# Redesigning a nanobody against a YbjN domain-containing protein

The target was a YbjN domain-containing protein, or possibly one domain of it: MESPPSLQLQSVAQAFGQQGWHCEPVEGREVLEAHFEAHHTHIQLHAQAFAQLNALSIVAECPLTSEPSHLAATLELLMRANKQLTLGSFEFDIDRQQLVFRITNLFDRERFDADIVSSMVHCAIAELDRIVPLVGVLTKTPADLLEDLSLPLLLEREDLLPPVPEEHTPDSLEGGWEEEL

The starting binder was a nanobody (VHH): EVQLVESGGGVVQPGGSLRLSCAASGFAFGYNLMYWYRQAAGIERELIASIGVDGSTEYVDSVKGRFTISRDNSENTMYLQMNSLRAEDTGLYYCAKPGPGVPFDGPPPEDYYYWGQGTLVTVSS

Co-folded model of the target and the binder:
Amino acid sequence: MESPPSLQLQSVAQAFGQQGWHCEPVEGREVLEAHFEAHHTHIQLHAQAFAQLNALSIVAECPLTSEPSHLAATLELLMRANKQLTLGSFEFDIDRQQLVFRITNLFDRERFDADIVSSMVHCAIAELDRIVPLVGVLTKTPADLLEDLSLPLLLEREDLLPPVPEEHTPDSLEGGWEEEL
Amino acid sequence: EVQLVESGGGVVQPGGSLRLSCAASGFAFGYNLMYWYRQAAGIERELIASIGVDGSTEYVDSVKGRFTISRDNSENTMYLQMNSLRAEDTGLYYCAKPGPGVPFDGPPPEDYYYWGQGTLVTVSS
């Protein structure tokens, strides 16, 4: 018989349930797995509880195949995007060819606040969903033209961002980028 | 591989009672929110009750005090006890569970849910 999950992991499952998110426990680990159908990609998400620390780590990932010729540009884009982030960070798992977003929070109680848990998940999903089309510009650019791209300007291309959910429509998602370099 | 099988529907008189069951398989039942929906003829499905991972329950106003949702995680089964049945309770009753999440607030669209086949409840005088 498997040991019962920690109070921490149970509270994560409850928070997922409150949002209507399917999840599955990973056998033998303090981890829940969930899947999200984002605007631009399918995302696999793991929520790992660290009971001794009252910490939760949300790790969202999606496939990204990076040709060797594109790897440096991809890593630079992600590092530049990280500089803009308030919470969490992008990673690229080179060996598994996975684009990753990780966000970790420390809690003050064993029962994690459900609103904070759901906010961490929404953050991770939104950031991956935002960056995927930008990475797509890199992968579609011929290797000999990559040096012509301005990665800082690419990160400001709001016309490539995923649509905002029906409850929120940003007024600033208009027009394309003009060349300024 | 996710399967939801409803049972317990039938014909009852107004004021009567029925207990519906939803047998679940193919997923970690105790880690997931479960729903009951109903559908009257010519109408879209209506959420009527939900039960959370911690056993918390919510009901639509039209069934509060008459219907009780419950779950038995050891049997992977959800129940709906329906009392004081009325003619307007007639319809096809479905159990449902969330599928993949979406990047916006609120529950996923219902086409992302897993659904059972439904069990028919008829309340006739």

Every structure and binding effect here was predicted by computer rather than measured. Residues are numbered sequentially along each chain, not by an antibody scheme.

The site spanned a target helix carrying A13, Q14 and G17, the stretch from G20 to P25, and a strand carrying H35 and E37. The binder's CDR1 loop bridged the helix and the stretch after it, CDR2 met the helix, and CDR3 reached from target G20 across to the strand. Each trial altered the best design so far, called the template.

## Trial 1: Y31I

Y31I, in CDR1, was predicted to be a large regression from the starting design. The tyrosine had rested against target A13, P25 and L32, and with isoleucine the binder could not be placed reliably. Isoleucine is hydrophobic too, but it probably could not cover this patch as the long, flat tyrosine had.

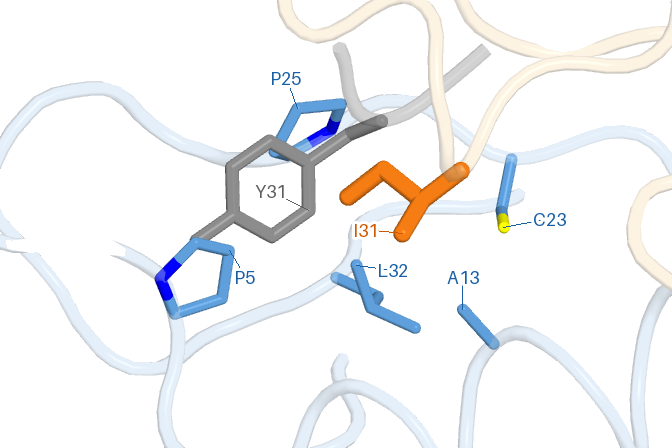
Y31I, with the old side chain in gray, the new one in orange, and target residues including A13, P25 and L32 in blue. These views use one predicted model apiece and draw its polar contacts as dashes; the text goes by what most predictions agree on, which may be fewer bonds.

## Trial 2: F27H

Checked in silico, the CDR1 substitution F27H looked like a severe downgrade. F27 had only grazed target H22 and E24, so its contacts do not explain why no dependable binding mode emerged. The phenylalanine may have supported the shape of CDR1 in a way the more polar histidine could not.

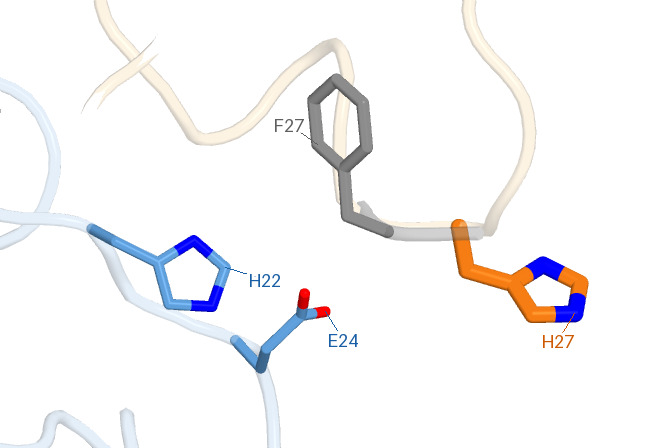
F27H near target H22 and E24, with the variant laid onto the earlier design's pose.

## Trial 3: A28Y

With A28Y in CDR1, the binder's predicted affinity fell sharply. A28 had hydrogen-bonded through its backbone to target E24 and nestled against P25. The variant's placement was uncertain, perhaps because such a close backbone approach left little room for a ring. The starting design remained the template.

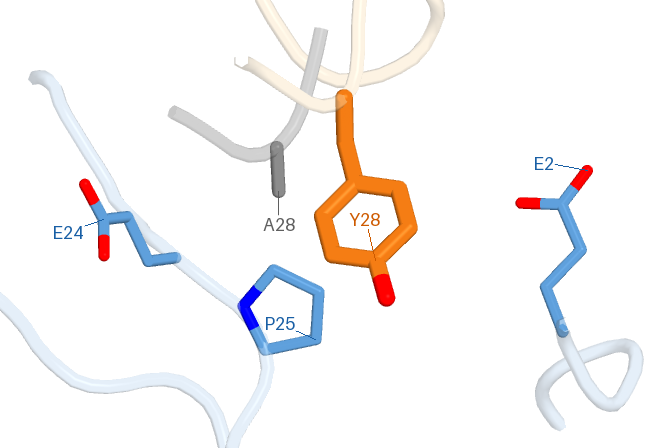
A28Y beside target E2, E24 and P25.

## Trial 4: P100T and G101I

When P100T and G101I were applied to CDR3, modelled binding strengthened. P100 had leaned on target E37, while G101 had made backbone hydrogen bonds with target H35 and E37. In the shifted pose, T100 lay against target H22 and I101 against target H42.

Their neighbors adjusted too. Binder V102 took up backbone pairing with target E37 and packed against F36, binder F104 reached target I125, and binder P103 left target A38. Replacing a rigid proline and a flexible glycine probably reshaped the loop, bringing its hydrophobic side chains onto the target. Neither substitution could be credited alone, and both entered the template.

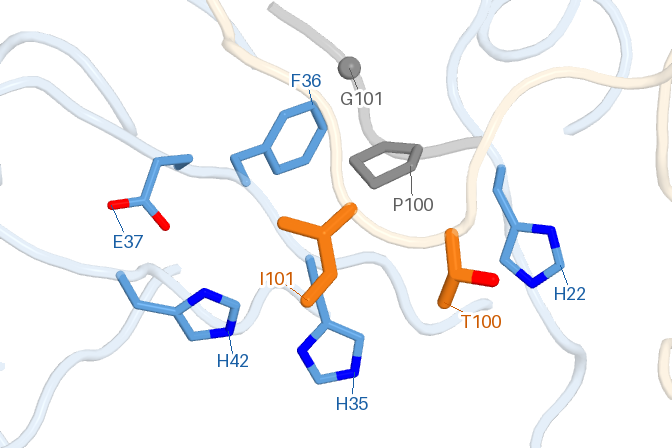
P100T and G101I with target H22, H35, F36, E37 and H42, the old binder laid onto the new pose.

## Trial 5: A28P and V102T

Carrying A28P in CDR1 and V102T in CDR3, the binder was predicted to bind much less readily. P28 still touched target E24 and P25, but the hydrogen bond to E24 was gone, consistent with proline's lack of a backbone NH. Binder N32 also lost its bond to the backbone of target C23, and binder V53 its packing against target Q14.

T102 kept valine's contacts with target W21, F36 and E37 and added backbone pairing with H35, while binder I101 gained packing on the same strand. The losses point toward the proline, although a polar threonine among aromatic rings may have carried its own cost.

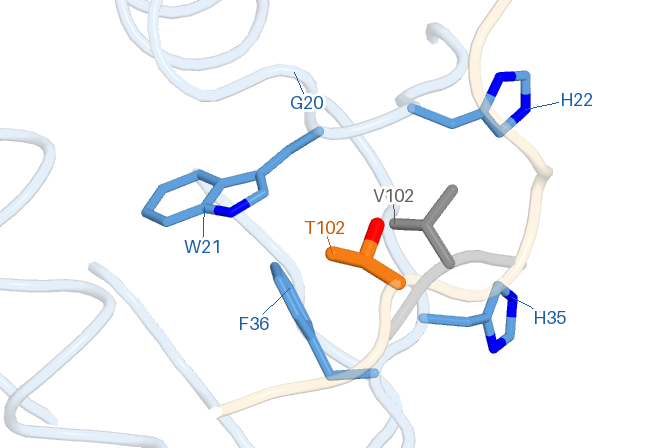
V102T among target G20, W21, H22, H35 and F36.

## Trial 6: A28T and D54K

A28T in CDR1 with D54K in CDR2 gave a major computed regression from the template, with no trustworthy pose. Binder D54 had contacted target Q14 and formed a salt bridge with R111, so lysine would put like charges together. The branched threonine might also have crowded target E24 and P25. Either could have been responsible.

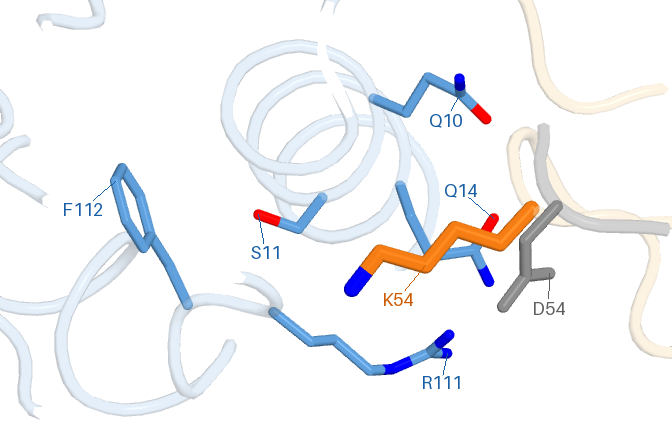
D54K near target Q10, Q14 and R111, with the variant laid onto the earlier design's pose.

## Trial 7: A28E and I101Q

In the model, A28E in CDR1 with I101Q in CDR3 looked like a steep downgrade, and the binder's position was unresolved. Glutamate would bring a negative charge next to target E24, while glutamine would replace the hydrophobic surface that I101 had presented to target H42. The trial did not separate these possible costs.

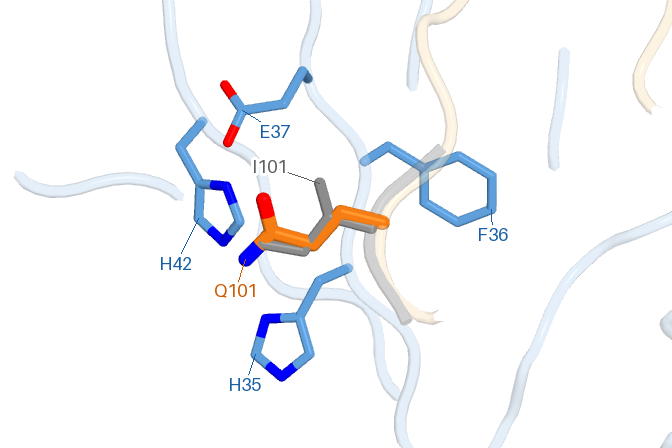
I101Q with target H35, F36, E37 and H42.

## Trial 8: V53W and D105G

With V53W in CDR2 and D105G in CDR3, affinity was expected to fall a long way. V53 had fitted against target A13 and Q14, with a backbone hydrogen bond to the latter, and D105 had hydrogen-bonded to target H39. No convincing complex emerged. Tryptophan may have been too bulky against the helix, or glycine may have loosened CDR3.

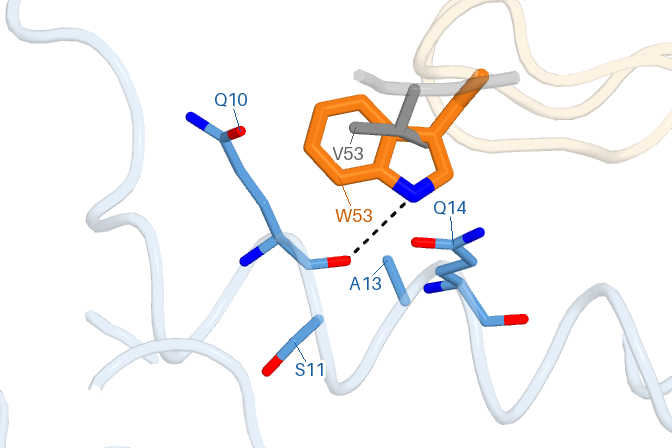
V53W beside target Q10, S11, A13 and Q14.

## Trial 9: T100I

Applying T100I to CDR3 strengthened predicted binding. Isoleucine sat against target H22 as threonine had, while binder D105 lost its hydrogen bond to target H39. These contacts do not account for the gain, though a larger nonpolar surface may have suited the histidine ring in this setting. The template now carried I100 and I101.

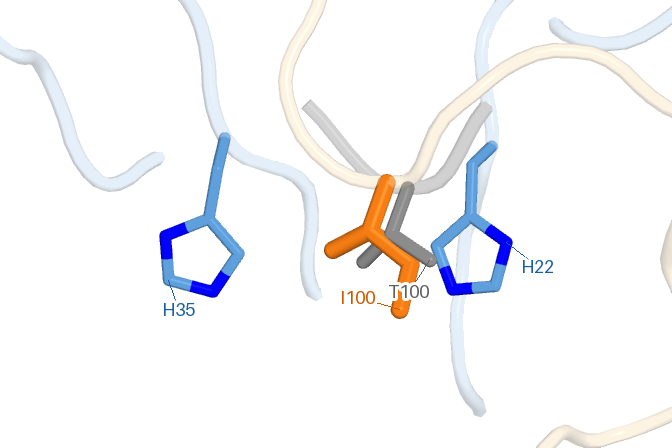
T100I with target H22 and H35.

## Trial 10: S56F and G106V

Given S56F in CDR2 and G106V in CDR3, the binder was modelled as binding far less readily, with no clear orientation. S56 had merely brushed target Q14, and G106 target H168, so lost contacts explain little. Small residues at the rim may have mattered by leaving room or, in glycine's case, by letting the loop turn.

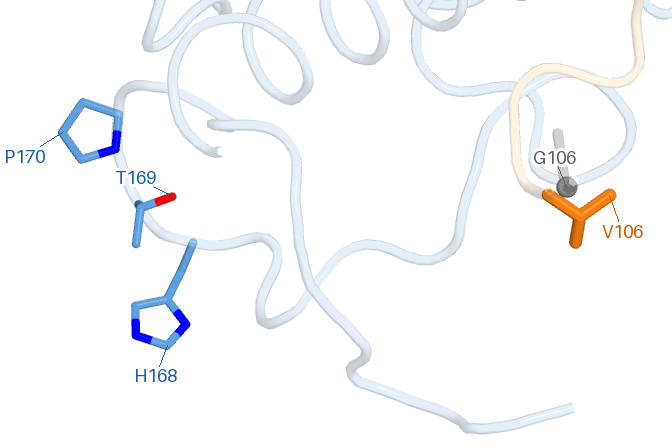
G106V near target H168, T169 and P170.

## Trial 11: A28Y and P98Q

A28Y in CDR1 with P98Q in CDR3 was predicted to be a large step back from the template, and gave no reliable pose. A28 had lain against target E24 and P25, and P98 against target G20. Because A28Y had fared badly alone, it may have been enough to explain this result, leaving the effect of P98Q unknown.

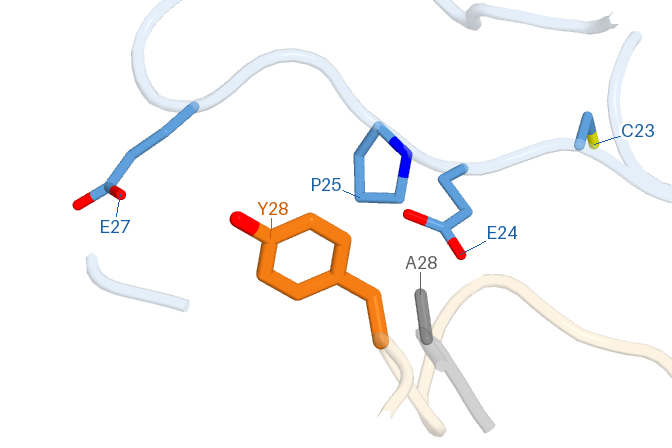
A28Y with target C23, E24, P25 and E27.

## Trial 12: L33R

Checked computationally, L33R in CDR1 looked like a wash. Arginine rested on target G17 just as leucine had, and binder K97 gained packing against target H22. Arginine's hydrocarbon stem could plausibly stand in for leucine over the flat spot that glycine leaves on a helix. The template kept L33.

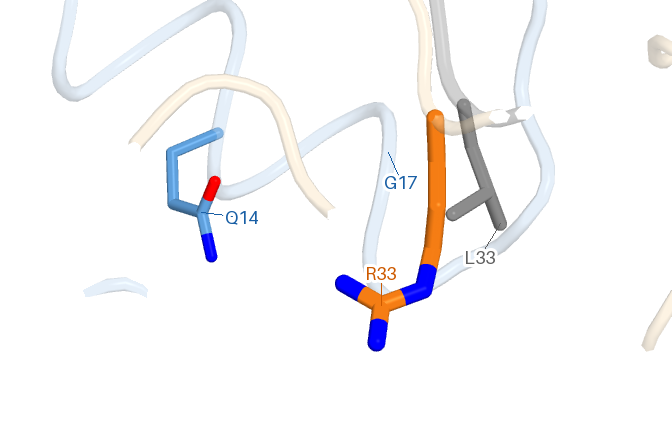
L33R beside target Q14 and G17.

## Trial 13: Y31H and F104V

With Y31H in CDR1 and F104V in CDR3, computed affinity dropped steeply, and the bound arrangement was uncertain. Y31 had covered target A13, P25 and L32. F104 had packed against target H122, I125 and A126 while pairing its backbone with E37. Both substitutions shrank a large aromatic side chain, so reduced hydrophobic coverage at either patch was a plausible cause.

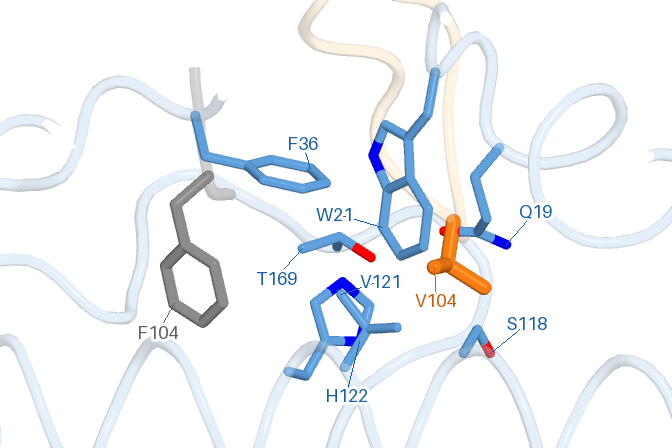
F104V near target W21, F36, V121 and H122, with the variant laid onto the earlier design's pose.

## Trial 14: N32S and P103R

When N32S in CDR1 and P103R in CDR3 were applied, predicted binding weakened greatly, leaving no credible pose. N32 had hydrogen-bonded to target H22 and the backbone of C23, a span serine may have been too short to bridge. P103 had scarcely met target E37, but its rigid ring could have helped hold CDR3 in shape.

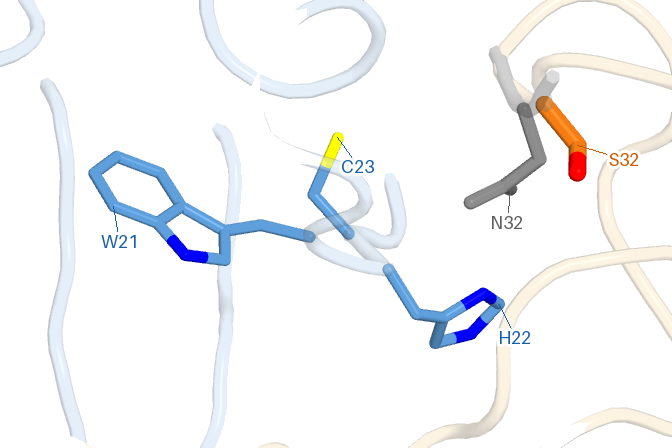
N32S with target W21, H22 and C23.

## Trial 15: S56F and G106Y

Bearing S56F in CDR2 and G106Y in CDR3, the binder was expected to bind much less readily. Like the small residues they replaced, the rings made only glancing contact, F56 with target Q14 and Q18, and Y106 with target E166 and H168. The pose shifted, and binder framework residues L47 and E58 met target W177. The added bulk may have displaced the binder, but S56F, shared with trial 10, was never tested alone.

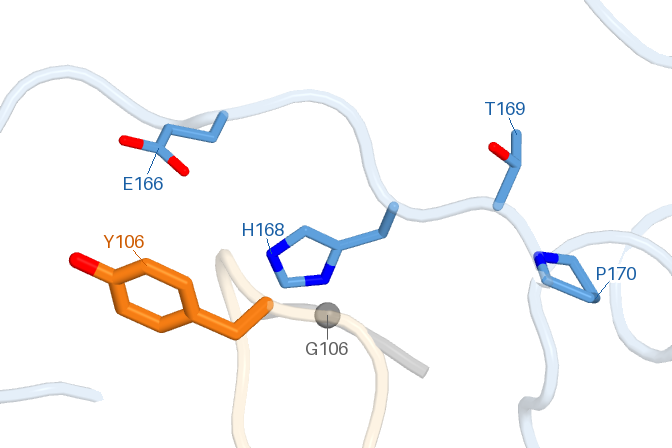
G106Y near target E166, H168, T169 and P170.

## Trial 16: L33R and I100T

L33R in CDR1 with I100T in CDR3 was a predicted improvement on the template, and both were kept. Position 33 still lay on target G17 and position 100 on target H22. The gains came elsewhere, as binder D105 packed against target H39 and binder Y112 hydrogen-bonded to the backbone of target G20.

Arginine had been neutral alongside I100, and isoleucine had beaten threonine alongside L33. Yet this variant, which differed from the trial 4 design only by R33, came out ahead. The two positions therefore appeared to be coupled, perhaps through the way CDR1 and CDR3 settled together.

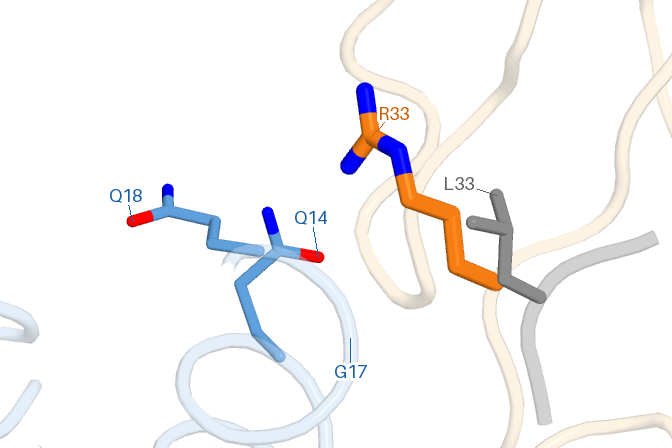
L33R with target Q14, G17 and Q18.

## The final design: L33R, P100T and G101I

The trial 16 design was the best overall, predicted to bind far better than the start: EVQLVESGGGVVQPGGSLRLSCAASGFAFGYNRMYWYRQAAGIERELIASIGVDGSTEYVDSVKGRFTISRDNSENTMYLQMNSLRAEDTGLYYCAKPGTIVPFDGPPPEDYYYWGQGTLVTVSS

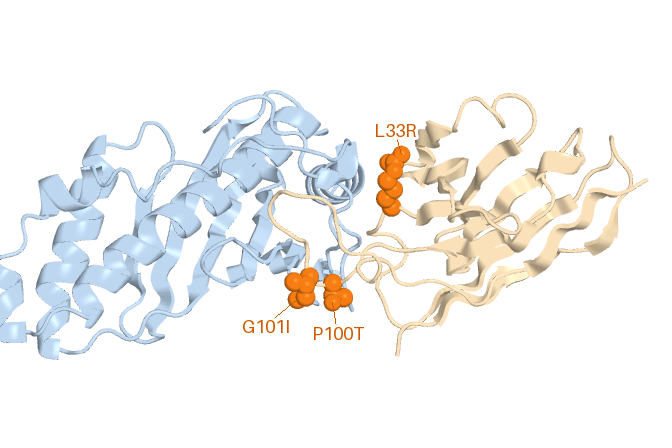
The final complex, with the target in pale blue, the binder in pale orange, and side chains that differ from the start as orange spheres.

## What this target wants from a binder

In CDR1, the predictions favored a small alanine at 28 with its backbone free to bond to target E24, and tyrosine at 31 over target A13, P25 and L32. They also favored keeping F27, despite its slight contact. N32 supplied hydrogen bonds to target H22 and C23, while compact V53, D54 and S56 in CDR2 gathered around target Q14.

In CDR3, they favored backbone pairing with target H35 and E37, flanked by hydrophobic side chains: binder I101 on target H35 and H42, V102 on target W21 and F36, and F104 on target I125 and A126. Binder positions 33 and 100 were best chosen together, with arginine and threonine the preferred pair.

The predictions argued against replacing A28 or shrinking Y31. On weaker evidence, from paired substitutions only, they also disfavored bulk at binder positions 53, 56 and 106, shorter side chains at 32 and 104, polar ones at 101 and 102, and a positive charge at 54 near target R111.